How does a small helical protein hold a surface that mixes oily side chains, charges and exposed backbone? Nonpolar groups favor burial, while polar groups that give up water need new partners. The site here, on the ATP-binding protein of an ABC transporter from the Terrabacteria group, presents all of these across its helices and loops. All structures and binding effects described are computed predictions, not experimental measurements.

Target sequence: MNIRQLSKSYGDQEVFHSFNYDFQDRSLYWIKGKNGCGKTTLLRILAGLEPYQGSVDEIKHKTMVFQEDRLVMNLTVFTNLWMVMDEPKEKAKNKIKKELKKLGLEDWMDQPVATLSGGMRRRIAIIRAFLIPYDLVLLDEPLKGFDSETKEMVYQYLLEKCHGSLTLWVNHEELDFPEDSLCLDLSSDLRLQ

Starting binder: SKEELRKRLEEAKKEFEKAKERFFEILKEIKDDEKKEALRKELRKQYEEFYEKLLEIDEKIQQ

Predicted starting complex, target first:
Amino acid sequence: MNIRQLSKSYGDQEVFHSFNYDFQDRSLYWIKGKNGCGKTTLLRILAGLEPYQGSVDEIKHKTMVFQEDRLVMNLTVFTNLWMVMDEPKEKAKNKIKKELKKLGLEDWMDQPVATLSGGMRRRIAIIRAFLIPYDLVLLDEPLKGFDSETKEMVYQYLLEKCHGSLTLWVNHEELDFPEDSLCLDLSSDLRLQ
Amino acid sequence: SKEELRKRLEEAKKEFEKAKERFFEILKEIKDDEKKEALRKELRKQYEEFYEKLLEIDEKIQQ
Repeated sequence: MNIRQLSKSYGDQEVFHSFNYDFQDRSLYWIKGKNGCGKTTLLRILAGLEPYQGSVDEIKHKTMVFQEDRLVMNLTVFTNLWMVMDEPKEKAKNKIKKELKKLGLEDWMDQPVATLSGGMRRRIAIIRAFLIPYDLVLLDEPLKGFDSETKEMVYQYLLEKCHGSLTLWVNHEELDFPEDSLCLDLSSDLRLQ
Repeated sequence: SKEELRKRLEEAKKEFEKAKERFFEILKEIKDDEKKEALRKELRKQYEEFYEKLLEIDEKIQQ
């Protein structure tokens, strides 16, 4: 996925000016930089959620885990997850149950989302992101707000799901990423050319 | 009222589930892989739009 002459401003604040970058296919990138430098803006542009000048290669299937869960609170866990799936209800139920078990939520499938804790809802939103087809994965602080044990469980889940897909991972903390992972540091010299 | 919004949410959910089951029956009848994938792409767009509609109703219930 290639970015060419990407420019983006918010009022007088220039976030990108003629930004160019070539992402290696099927690779995991840790996106780092100072707070407010454009990490979330980059992910939102790539997700198609922000207008920009320049060009970005089109990725056919993309998924995202952003900071808002965007769950329908008055519907069940099952309904929230099945709504995004291209599978009949009975097949979807089996797949959903397997994914819920991986994140310690097996017993919550038939519960309204409103009855879950914030950390449980966050895990449901993460599962939802990987129930659709994807070639590009966009992660914006996906581990934020978890305790250490849950964070490790979710981290391993994300590594499994992102394997073999181009992944852009915005994370405040440096994680023990796979040895073949890459880093994109959004320095002002790179963003503002 | 909240009761009316909950009824609207449940009705909208049922409409979506029924439409989704109909789409799966249509997909079974398509033999051309390109035509099948084109329909899946269109269906996914409709799922996203419908999910946004449910989110809007749900947000009003929580207020």

The binder has 63 residues and meets the target with two helices. Helix 1 runs past the target's Leu75, Trp82 and Pro88, while helix 2 lies along the loop from Arg70 to Asn74 and reaches Asp86. Both touch the target's Met83. All mutations are in the binder.

The first variant combines F23Y in helix 1 with Y47Q in helix 2, and predicted affinity increases. Position 23 makes no steady contact with either ring. Tyr47 rests against the target's Asp86, whereas Gln47 hydrogen-bonds to the backbone of Met83 and Val84; the binder's Lys20 gives up its own bond to Met83. The glutamine's new partners plausibly explain the gain, though neither mutation is tested alone. This becomes the working design.

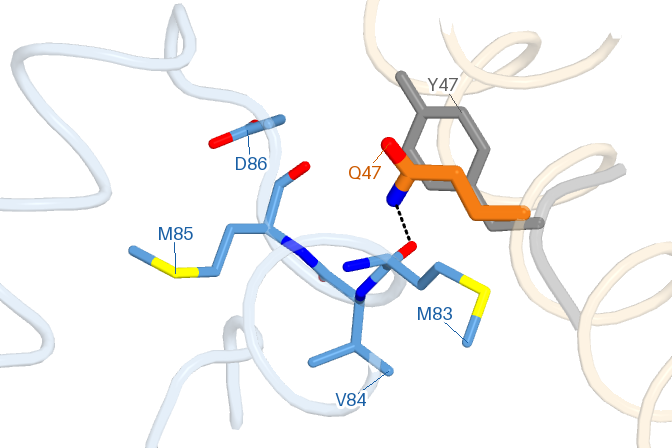
Y47Q beside target residues Met83 to Asp86, with the old side chain gray, the new one orange and the target's residues blue. Each close-up shows one of several predicted models, with close polar atoms joined by dashes; some don't hold up in repeat predictions, and the text doesn't count them.

With K20G in helix 1, the binder is predicted to bind much more weakly. Lys20 lies against the target's Trp82 and donates hydrogen bonds to the backbone of Trp82 and Met85. Glycine keeps none of this and may also loosen the helix. The lysine stays.

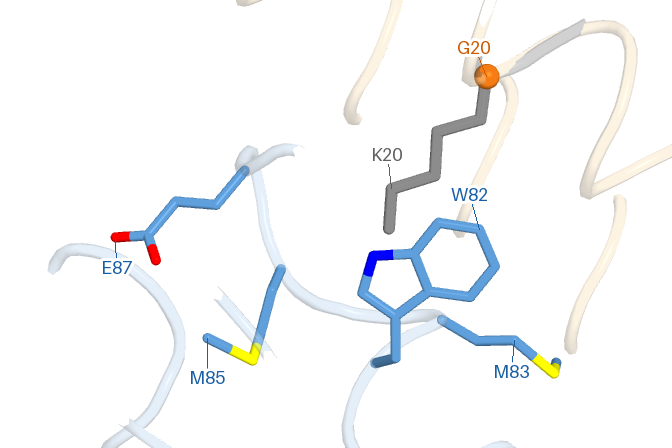
K20G with the target's Trp82, Met83, Met85 and Glu87.

Pairing Q47N with L55K, both in helix 2, is predicted to destabilize the complex greatly. The shorter Asn47 reaches the target's Met83 backbone but not Val84. Lys55 trades leucine's packing against target residues Arg70 to Val72 for a backbone bond to Leu71, and the salt bridge from the binder's Glu52 to Arg70 disappears. Either mutation could be responsible, and neither is kept.

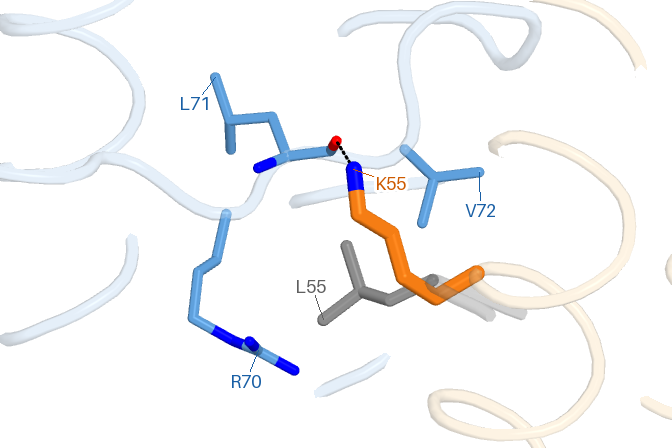
L55K with the target's Arg70, Leu71 and Val72.

K20E together with Y51Q gives a far poorer predicted binder, with no reliable placement on the target. Glutamate cannot donate the backbone bonds that Lys20 makes. Glutamine replaces a helix 2 ring that touches the target's Val72, Met83 and Arg128 and hydrogen-bonds to Asn80 and Arg128. The new contacts are unknown, and the working design stands.

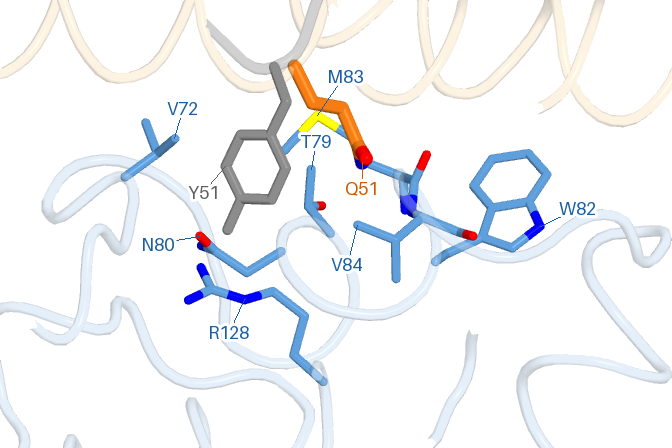
Y51Q laid onto the earlier design's pose, with target residues including Val72, Asn80, Met83 and Arg128.

E10K leaves predicted affinity essentially unchanged. Glu10, in helix 1, only grazes the target's Leu75, and lysine finds no lasting partner, so charge here seems to matter little. Glu10 is retained.

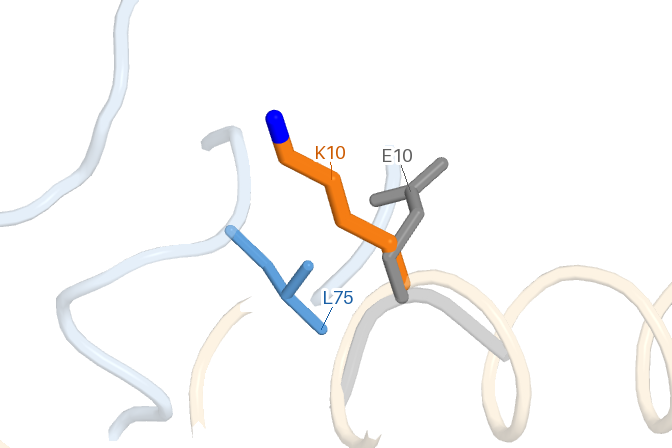
E10K near the target's Leu75.

Under K20Q, predicted affinity decreases. Glutamine preserves the packing and backbone bond with the target's Trp82 but misses Met85. Lysine's longer reach and positive charge probably suit these carbonyl oxygens better, and it remains in place.

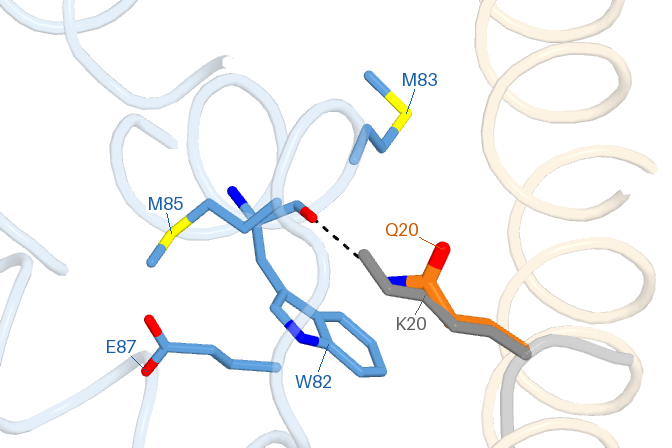
K20Q with the target's Trp82, Met83, Met85 and Glu87.

A variant carrying R40Y and D58V, both in helix 2, is predicted to bind far more weakly and cannot be positioned with confidence. Arg40 merely brushes the target's Asp86. Asp58, however, nestles against Val72 and Met73 and hydrogen-bonds to the backbone of Met73 and Asn74 and to the Asn74 side chain. Valine cannot do this polar work, making it the likelier cause. Both mutations are dropped.

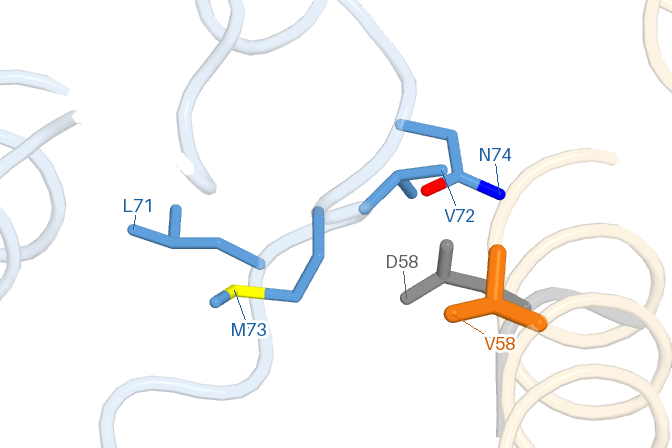
D58V with target residues Leu71 to Asn74.

When K20I accompanies F24Y in helix 1, predicted affinity falls sharply. Isoleucine still touches the target's Trp82 but cannot bond to its backbone. Tyr24 keeps only Pro88 of the target stretch from Asp86 to Pro88 that phenylalanine covers. The binder's Arg44 also loses its salt bridge to Asp86, and new polar contacts elsewhere evidently fail to compensate. The pair is set aside.

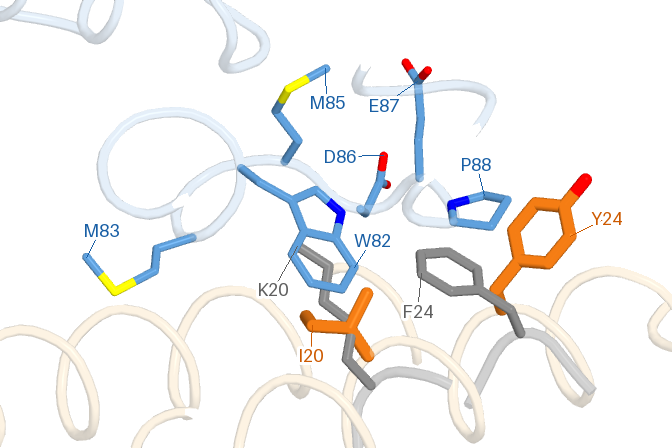
K20I and F24Y with target residues including Trp82, Met85, Asp86 and Pro88.

F16L with R40V makes no appreciable difference to predicted binding. In helix 1, Leu16 contacts the target's Met83 as phenylalanine does, while Val40 settles against Asp86, which arginine scarcely reaches. Neither original side chain appears essential, but the working design keeps both.

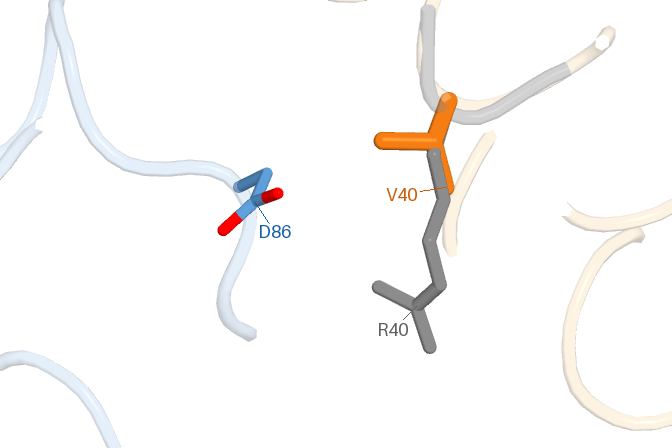
R40V beside the target's Asp86.

Combining Y51D and L55F is predicted to destabilize the complex severely. Of tyrosine's target partners, Asp51 retains only Met83, and Phe55 touches Arg70 but not Leu71 or Val72. A carboxylate beside nonpolar methionine may be costly to strip of water, and the phenyl ring may fit poorly. Neither is carried forward.

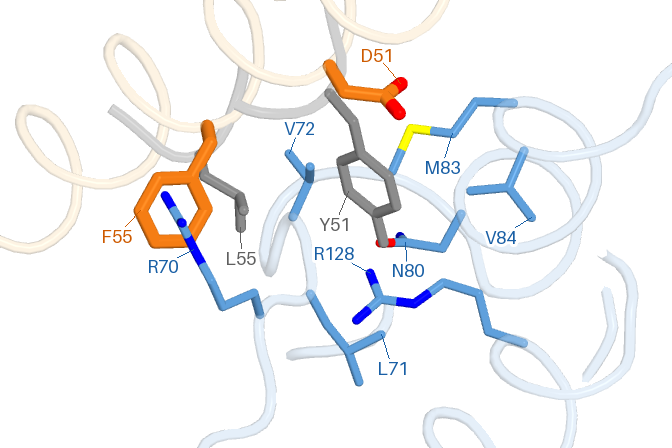
Y51D and L55F with target residues including Arg70, Val72, Met83 and Arg128.

D58N alone yields a much poorer predicted binder. Asparagine still lies against the target's Val72 and Met73, but its backbone bonds go to Leu71 and Met73, leaving Asn74 behind. Since the size hardly changes, the loop probably favors a charged carboxylate, which accepts hydrogen bonds through both oxygens. Asp58 stays.

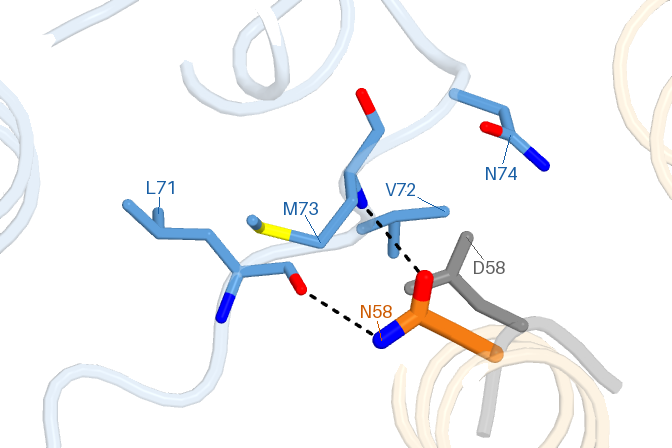
D58N with target residues Leu71 to Asn74.

For F50L with D58Q, both in helix 2, predicted affinity decreases steeply. Leu50 preserves phenylalanine's contact with the target's Met83. Gln58 behaves like asparagine, bonding to the Leu71 and Met73 backbone and abandoning Asn74. That resemblance points to position 58, although F50L may contribute. The working design is unchanged.

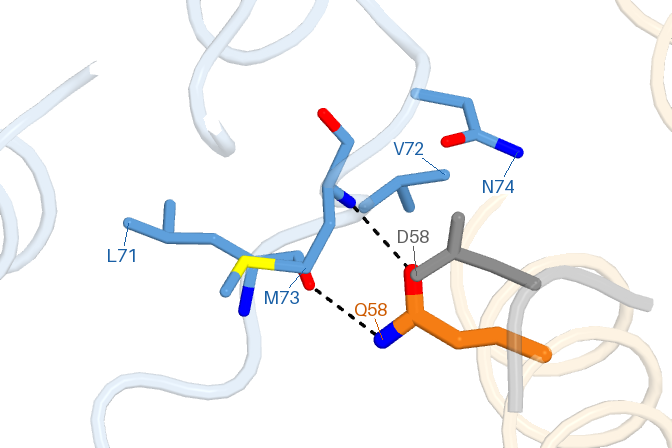
D58Q with target residues Leu71 to Asn74.

The Q47H variant is predicted to bind more weakly. Histidine only skims target residues Met83 to Asp86, without glutamine's backbone bonds. Its rigid ring presumably cannot aim a donor as the flexible amide does, and Gln47 remains.

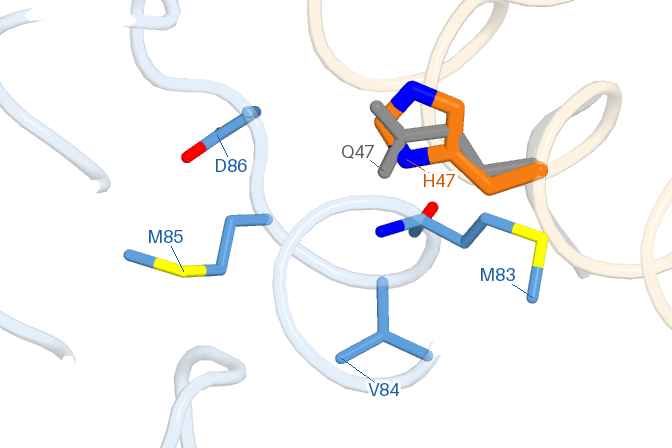
Q47H with target residues Met83 to Asp86.

Q47L paired with Q62N lowers predicted affinity. Leucine has no side-chain donor and makes only glancing contact with target residues Met83 to Met85. At the end of helix 2, Asn62 exchanges packing against the target's Met73 for a hydrogen bond to Asn74. The loss at position 47 echoes the histidine result and may account for the decrease. Neither mutation is adopted.

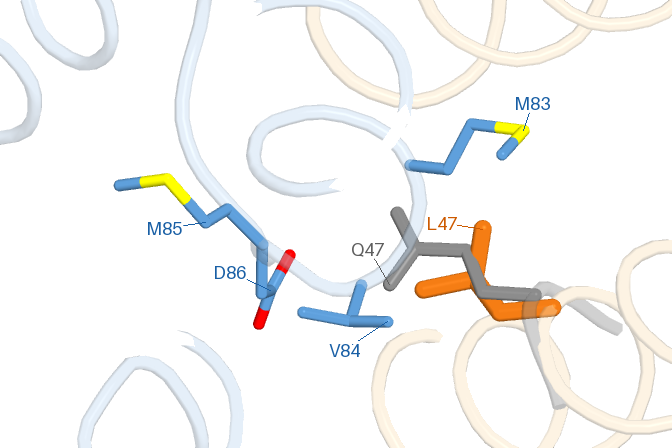
Q47L with target residues Met83 to Asp86.

Y51L is predicted to stabilize the complex. Leucine keeps contact with the target's Met83 while giving up Val72, Asn80 and Arg128. Elsewhere, the binder's Tyr23 now meets Asp86 and Gln47 lies against Val84, though Arg44 loses its Asp86 salt bridge. The contacts alone do not explain the gain; a compact nonpolar side chain may let the helices seat better. Tyrosine's hydrogen bonds thus appear dispensable, so their loss is unlikely to explain the Y51Q and Y51D variants by itself. This becomes the working design.

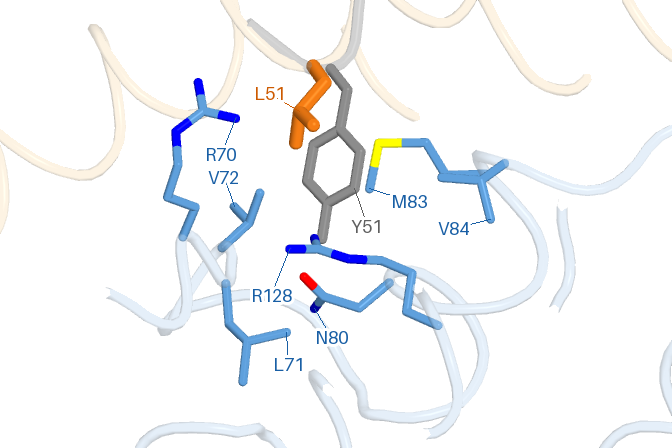
Y51L with target residues including Val72, Asn80, Met83 and Arg128.

The best design overall carries F23Y, Y47Q and Y51L. It has a confidently modelled interface and is predicted to bind far more tightly than the starting binder.

Final binder: SKEELRKRLEEAKKEFEKAKERYFEILKEIKDDEKKEALRKELRKQQEEFLEKLLEIDEKIQQ

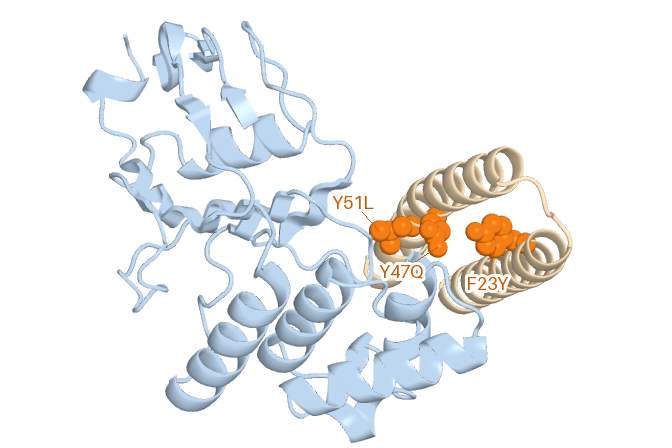
The final complex, with the target pale blue, the binder pale orange and side chains that differ from the start as orange spheres.

For this target, the predictions favor precise polar partners for exposed backbone, surrounded by nonpolar packing. On the binder, position 58 calls for aspartate against the target's Met73 and Asn74, position 20 for lysine along Trp82 and Met85, and position 47 for glutamine at the backbone around Met83. Leucine is preferred to tyrosine at position 51, joining the binder's Phe16, Phe50 and Leu54 around the target's Met83. The binder's Leu55 and Phe24 are worth keeping, though their replacements are tested only in pairs, while positions 10, 16 and 40 appear tolerant. The predictions argue against neutralizing Asp58, shortening Lys20 or removing Gln47's amide, and more tentatively against small polar side chains at position 51.